Designing a minibinder for a MarR family regulator

A glutamine sits among leucines and methionines on the MarR family winged helix-turn-helix transcriptional regulator of Angelakisella massiliensis, offering hydrogen bonds in otherwise oily surroundings.

The target: MDTQALTKEMMGTFPLLFKLVFQPCGCDTPLPTTQMQALLLLSLQGPMNMTQLASRLMISKQQLTKIAEALVEKELIERVGHTANRRVIFLSLTAQGHHFLQHQLDQKAASLSAFLALLSEEEQKTILEAFQILQSTLKRMNTTTEF

The starting three-helix binder: PSEQERVIELAEAALRKFKDDPIARIFFKPGIKLLRENPDDEESIDFLQFAIHFFIIYDQKNQ

Predicted complex (target, then binder):
């Protein structure tokens, strides 16, 4: 009985929260999608040369050259020479690149925080405890059962 | 190459980097499966990319 009611509430609520977090904020300079994907890939895998990055992004080297020039101009990545072979150039995130990724996430978090601030402190605690229970349960399922 | 294929590649890279994190497996394996089954679902692409972005930042805060 309680499970069915809870299931209905969660199924109705998650799409609304998704729209709140992912709706466009009017304040931004978003990167083009492929430029953002390049930053995320460099963050995940570290510095890589032009050939490696183009291959992983599934774009031509010509397309990557334009993307890399744009990201270098924005100071989000830099070109780094290999000490043993100056002809080998790696692309790497700068400190500004790391800060940019943090800031983009903070903007999405700000929308959610503004929504949560409409709640009382007690209501926020209740929601926090509910999400902690869900996270803990999901971790146990993946630790003890392989899906 | 589509945007869906690039996001799947990113998710696979994230699985390799965060292989010991059970939350990463919860997000990325089902997300990859859903996109392969529904390749033009822009909301699933956006959600998976957000999850990857969140995990990158989460890992930095835990270092």
């Amino acid at each position: 009985m309680d499970t069915q009611a809870l299931t209905k509430e969660m199924m109705g609520t998650f799409p609304l929260l998704f729209k709140l977090v992912f709706q466009p904020c009017g304040c931004d300079t978003p990167l083009p999608t492929t430029q953002m994907q390049a930053l995320l890939l460099l963050s995940l895998q570290g510095p890589m040369n032009m050939t490696q990055l183009a291959s992983r992004l599934m774009i031509s080297k010509q397309q990557l050259t334009k993307i890399a020039e744009a990201l270098v101009e924005k100071e989000l990545i830099e070109r780094v020479g290999h000490t043993a072979n100056r002809r080998v150039i790696f692309l790497s995130l700068t400190a500004q690149g790391h800060h940019f990724l943090q800031h983009q996430l903070d903007q999405k978090a700000a929308s959610l925080s503004a929504f949560l601030a409409l709640l009382s402190e007690e209501e926020q605690k209740t929601i926090l405890e509910a999400f902690q229970i869900l996270q803990s349960t999901l971790k146990r399922m993946n630790t003890t059962t392989e899906f | 190459p589509s945007e869906q294929e690039r996001v799947i590649e990113l998710a696979e890279a994230a699985l390799r980097k965060f292989k010991d994190d059970p939350i990463a497996r919860i997000f990325f394996k089902p997300g990859i499966k859903l996109l392969r089954e529904n390749p033009d679902d822009e909301e699933s692409i956006d959600f998976l990319q957000f999850a990857i972005h969140f995990f990158i930042i989460y890992d930095q805060k835990n270092q």

All structures here are computed predictions, and all outcomes are calculated from their interfaces rather than measured. Each mutant is built on and compared with the reference, the best design so far. Swapped residues belong to the binder, and the residues they touch to the target.

What follows from Ala14Phe, Ile56Phe and Gln60Leu? In helix 1, Ala14 touches target Leu44; in helix 3, Ile56 meets Leu40, Ser43 and Leu44, while Gln60 has no regular partner. Predicted affinity falls, and the binder cannot be placed reliably. The added rings may crowd Leu44.

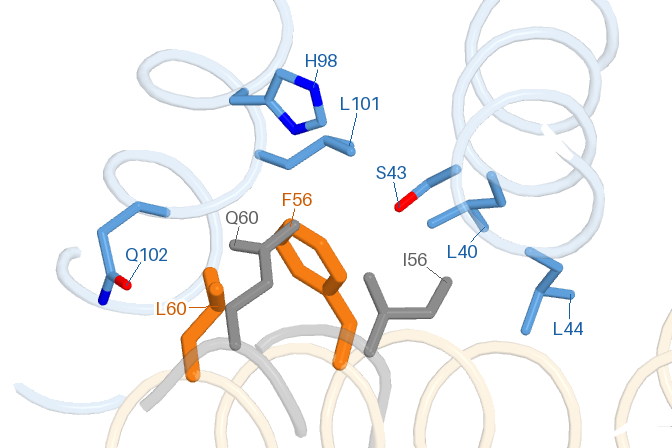
Ile56Phe and Gln60Leu are overlaid on the reference pose near target Leu44 and His98, with old side chains gray, new ones orange and target residues blue. Only one of the repeated predictions is pictured each time, with dashes for its possible hydrogen bonds; the text follows the consensus of the predictions, so the two can differ.

How do Gln49Leu and Ile52Lys fare in helix 3? Gln49 hydrogen-bonds to target Gln37 and rests on Leu40; Ile52 grazes Leu44. This mutant is less likely to bind, by the model. Its position is uncertain, but a charge beside leucines is plausibly costly.

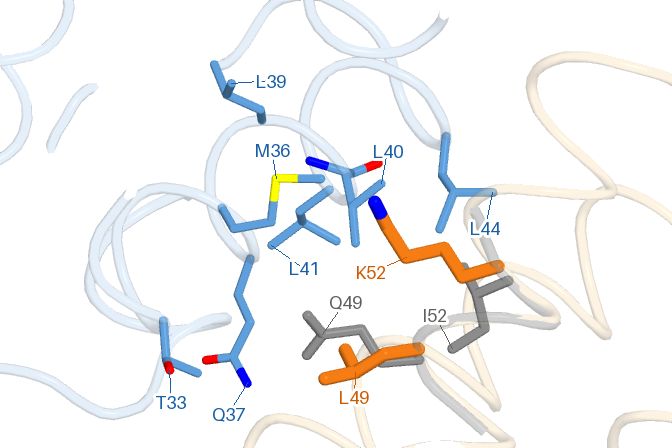
Gln49Leu and Ile52Lys are overlaid on the reference pose near target Gln37, Leu40 and Leu44.

What does His53Ala do? This helix 3 histidine lies among target Met36, Leu40, Leu101, Gln104 and Leu105, hydrogen-bonding to the Leu101 backbone. The modelled interface deteriorates, and no dependable pose emerges. Alanine is probably too small to fill the pocket.

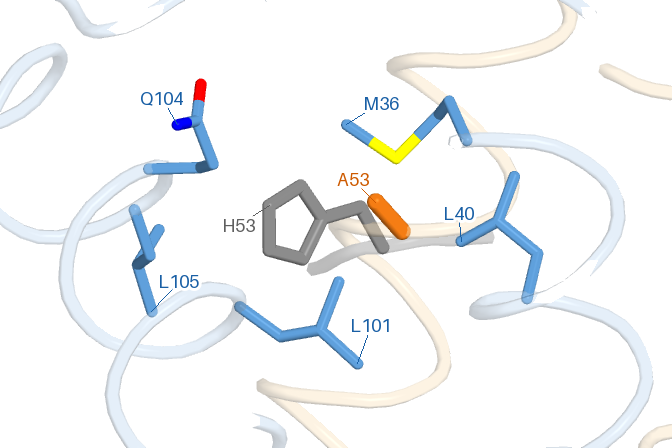
His53Ala is shown among target Met36, Leu101 and Leu105.

What comes of Ala13Gln, where helix 1 touches target Gln45? Predicted affinity holds about level, and the reference stays. Glutamine hydrogen-bonds to Gln45, a gain perhaps offset by losses elsewhere, including binder Glu9's salt bridge to target Arg56.

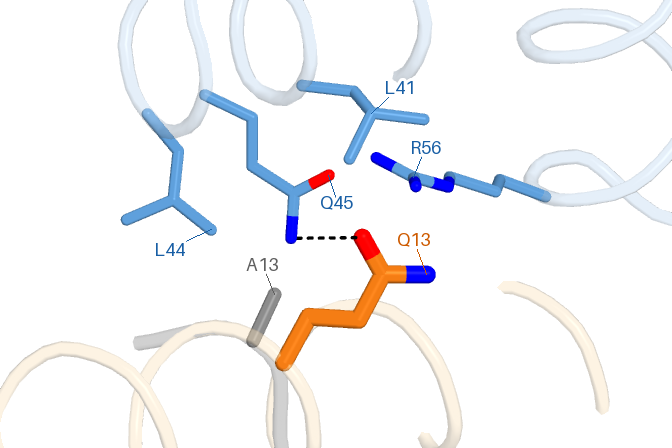
Ala13Gln appears beside target Gln45 and Arg56.

What about Ile23Gln with Phe50Val? Ile23 in helix 2 contacts target Gln135 and Lys139; Phe50 in helix 3 covers Val21, Phe22, Leu105 and Lys108. The model rates binding about equally likely, so neither is kept. Gln23 only brushes those partners and Val50 retains just Phe22, suggesting that this region tolerates lighter packing.

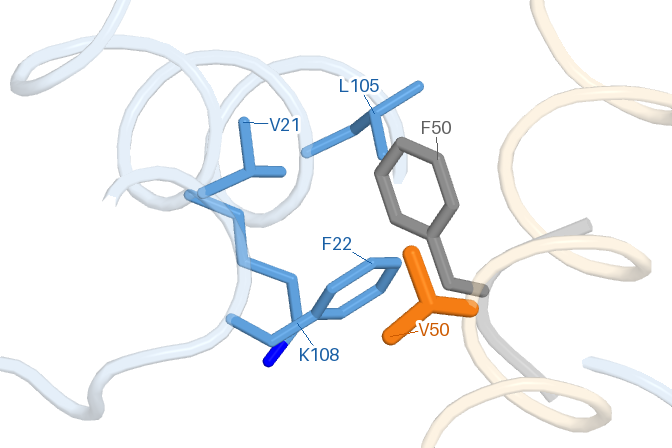
Phe50Val is drawn with target Val21, Phe22, Leu105 and Lys108.

How does helix 3 take Ile56Val and Ile57Val? Ile56 lies against target Leu40, Ser43 and Leu44, and Ile57 against Leu101, Gln102 and Leu105. The modelled interface improves, making this the reference. The valines keep all those partners except Ser43, so smaller nonpolar side chains may seat the helix more comfortably.

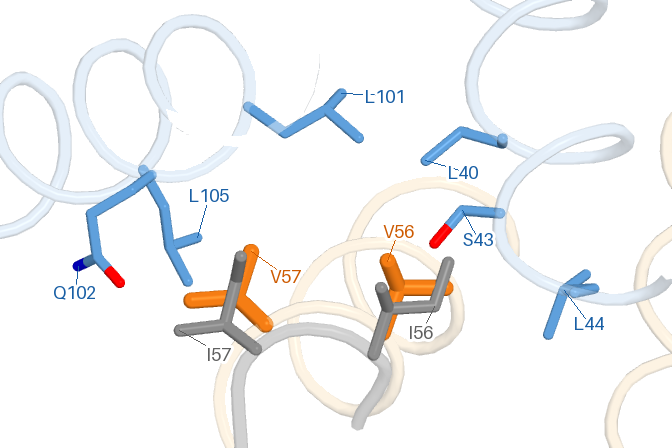
Ile56Val and Ile57Val appear with target Leu40, Leu44, Leu101 and Leu105.

What happens with Gln49Met and His53Leu, which replace the residues hydrogen-bonded to target Gln37 and the Leu101 backbone? Predicted affinity rises, and both swaps carry forward. Met49 leans on Gln37, Leu53 nestles among Met36, Leu101, Gln104 and Leu105, and binder Gln60 gains a hydrogen bond to the target's His98 backbone. Given the alanine result, position 53 seems to need bulk more than polarity.

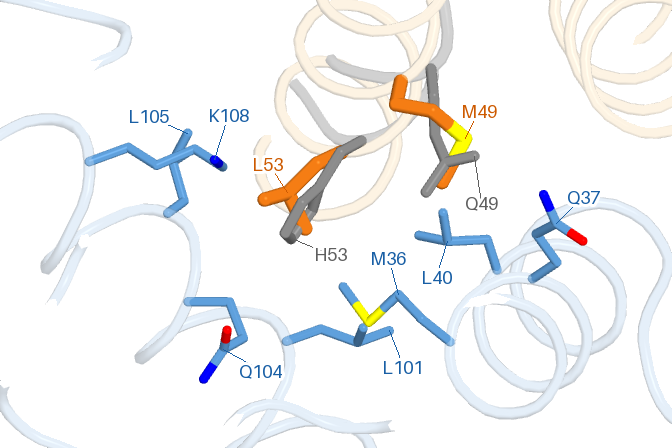
Gln49Met and His53Leu are shown with target Met36, Gln37 and Leu101.

Where do Arg6Leu, Arg25Leu and Gln60Arg lead? Arg6 in helix 1 hydrogen-bonds to target Gln37 and touches Leu57, Arg25 in helix 2 skims Asn142, and Gln60 hydrogen-bonds to the backbone and side chain of His98. The modelled interface deteriorates, so the reference stands. Leu6 and Arg60 keep their neighbours but lose the hydrogen bonds, a plausible cause, while Leu25 has no lasting contact.

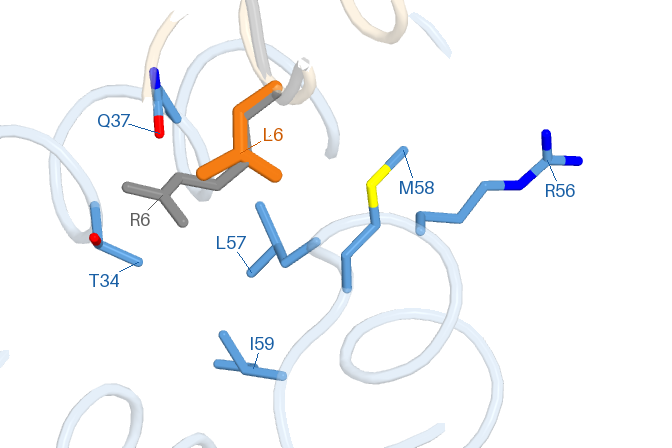
Arg6Leu appears beside target Gln37, Leu57 and Met58.

What is the effect of Tyr58Glu, at a helix 3 position with no consistent target partner? Binding becomes more likely, by the model, and the swap is kept. Glu58 merely grazes Leu105, so the contacts do not explain the gain.

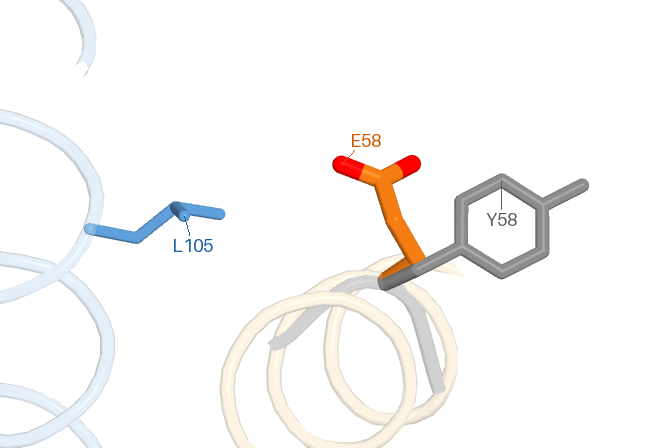
Tyr58Glu is drawn with target Leu105.

How do Glu5Asp, Leu10Arg and Ile23Val play out? In helix 1, Glu5 touches target Met58 and Leu10 sits against Gln37, Leu40 and Leu41; Ile23 meets Lys139. Predicted affinity falls sharply, no trustworthy pose remains, and the swaps are dropped. Burying arginine's charge among leucines is the likeliest cause, though it is not tested alone.

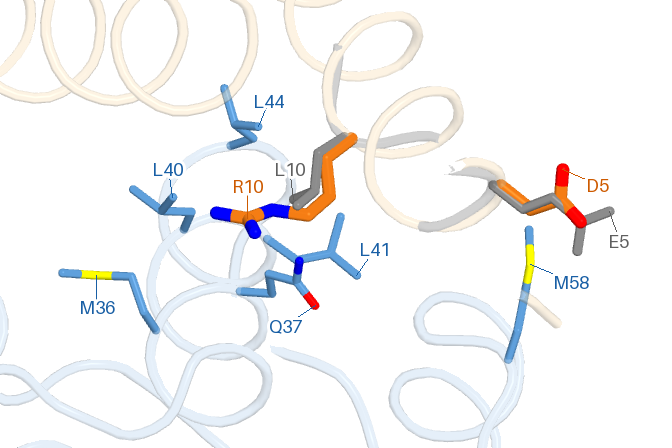
Leu10Arg and Glu5Asp are overlaid on the reference pose near target Leu40, Leu41 and Met58.

What results from Ala13Leu, Phe27Met and Phe55Trp? Ala13 now touches target Leu44 and Gln45, while the phenylalanines, in helices 2 and 3, have no regular partners. The modelled interface improves, and all three join the reference. Leu13 rests on Gln45, while Met27 and Trp55 stay off the interface. The gain could come from that packing or from within the binder.

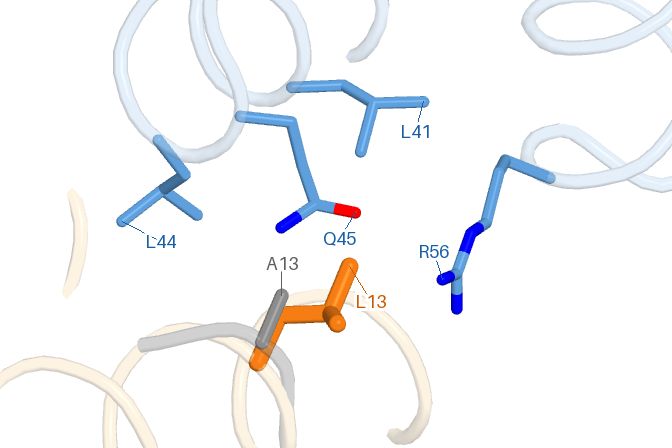
Ala13Leu is shown near target Leu44 and Gln45.

And Ile26Trp with Phe47Leu? Ile26 in helix 2 contacts target Leu138 and Asn142; Phe47 in helix 3 has no persistent contact. Predicted affinity is essentially unchanged, and the reference remains. Trp26 reaches Leu138, Met141 and Phe147, and Leu47 finds target Phe18 and Phe22, so extra contact need not bring a benefit.

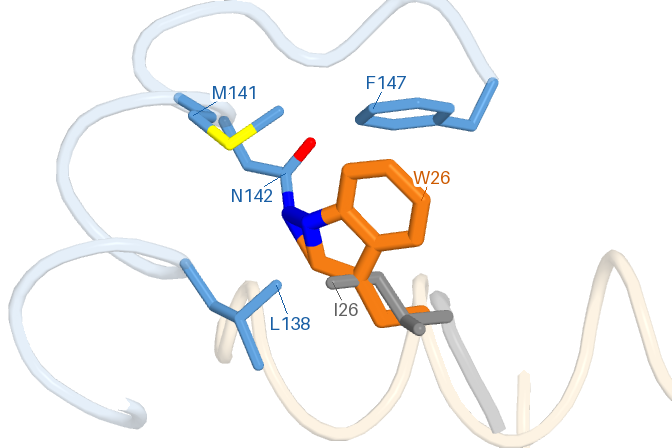
Ile26Trp appears with target Leu138, Met141 and Phe147.

What do Arg25Tyr, Asp46Tyr and Phe47Ile bring? Arg25 now hydrogen-bonds to target Thr145, Asp46 in helix 3 brushes Phe22, and Phe47 lacks a partner. The mutant is far less likely to bind, by the model, and is set aside. Tyr46 settles against Phe22, while Tyr25 and Ile47 hold nothing steadily. Trading charges for bulky rings may hurt, but the contacts hardly explain so large a drop.

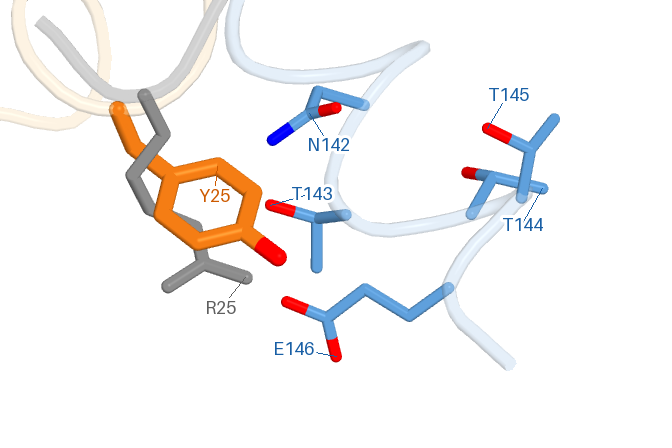
Arg25Tyr is drawn near target Asn142 and Thr145.

How do Lys19Gln, Arg25Asn and Ile26Met compare? Lys19 lies in a loop off the interface, Arg25 bonds to target Thr145, and Ile26 meets Leu138 and Asn142. The modelled interface is about as good, leaving the reference in place. Gln19 stays unengaged, Met26 keeps the same partners, and Asn25 only skims Asn142, so the Thr145 bond appears dispensable.

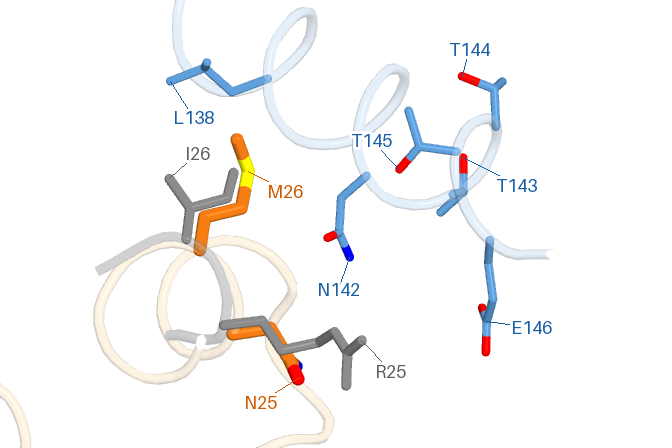
Arg25Asn and Ile26Met appear with target Leu138, Asn142 and Thr145.

What follows Val57Pro and Glu58Met? Val57 sits against target Leu101, Gln102 and Leu105, the last of which Glu58 grazes. Predicted affinity falls steeply, and neither is kept. Pro57's backbone now hydrogen-bonds to Ser43, Met58 takes over Leu101 and Gln102, and binder Gln60 loses its bonds to His98. Proline lacks the backbone hydrogen that helices use, so it probably distorts or shifts helix 3.

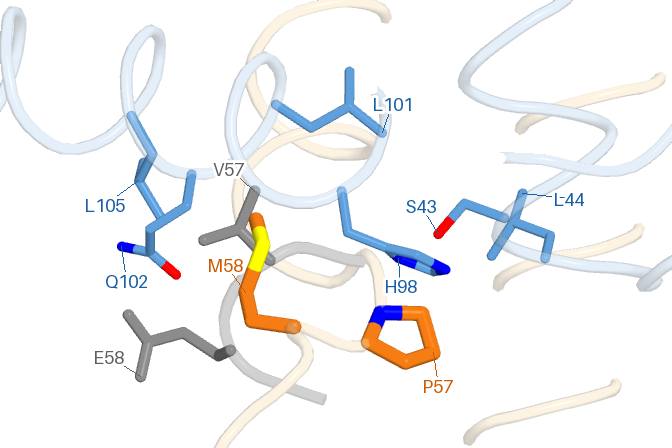
Val57Pro and Glu58Met are shown near target Ser43, Leu101 and Gln102, with the old binder overlaid on the new pose.

What of Ala14Ile and Gln60Lys, where alanine touches target Leu44 and glutamine hydrogen-bonds to His98? The modelled interface deteriorates, and the reference holds. Both new residues touch the same partners, but the His98 hydrogen bonds vanish, as does binder Glu9's salt bridge to Arg56. Those losses, or crowding at position 14, may be responsible.

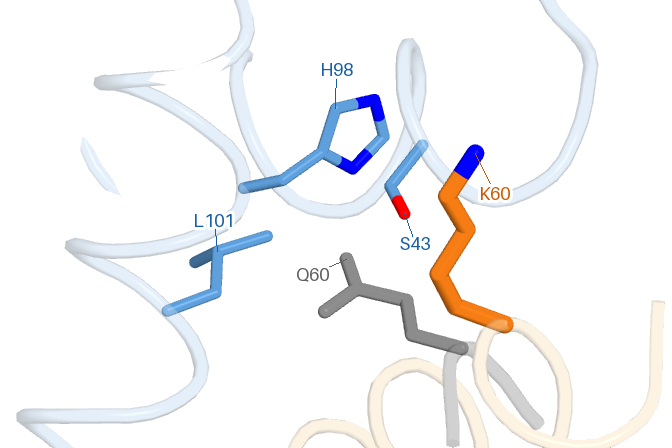
Gln60Lys appears beside target Ser43, His98 and Leu101.

The best design carries Ala13Leu, Phe27Met, Gln49Met, His53Leu, Phe55Trp, Ile56Val, Ile57Val and Tyr58Glu. Its interface is confidently modelled, and its predicted affinity is far above that of the start.

Its sequence: PSEQERVIELAELALRKFKDDPIARIMFKPGIKLLRENPDDEESIDFLMFAILFWVVEDQKNQ

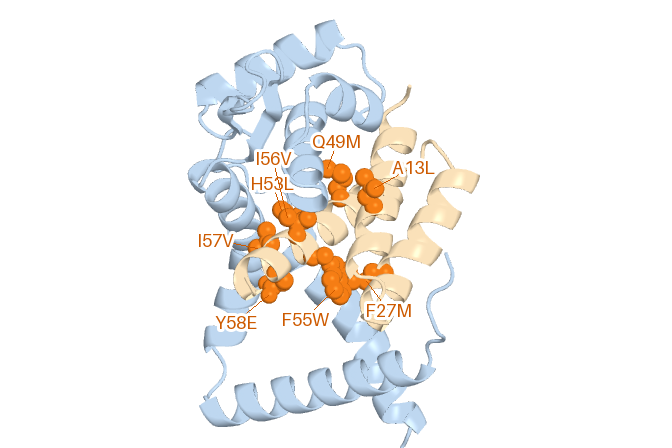
The final complex shows the target in pale blue and the binder in pale orange, with side chains changed from the start as orange spheres.

For this target, the predictions favor a nonpolar core on binder helices 1 and 3: Leu10 and Met49 beside target Gln37, Leu53 in the pocket by Met36 and Leu101, and compact valines at 56 and 57 against Leu44 and Leu105. Around it they favor a small Ala14, Leu13 against target Gln45, and polar links from binder Arg6 to Gln37, Glu9 to Arg56 and Gln60 to His98, although most of these preferences are inferred from combined swaps. Binder positions 23, 26 and 50 appear more forgiving. The predictions argue against positive charge among the target's leucines, an emptied pocket at 53, proline in helix 3, and swaps that give up the hydrogen bonds to target His98.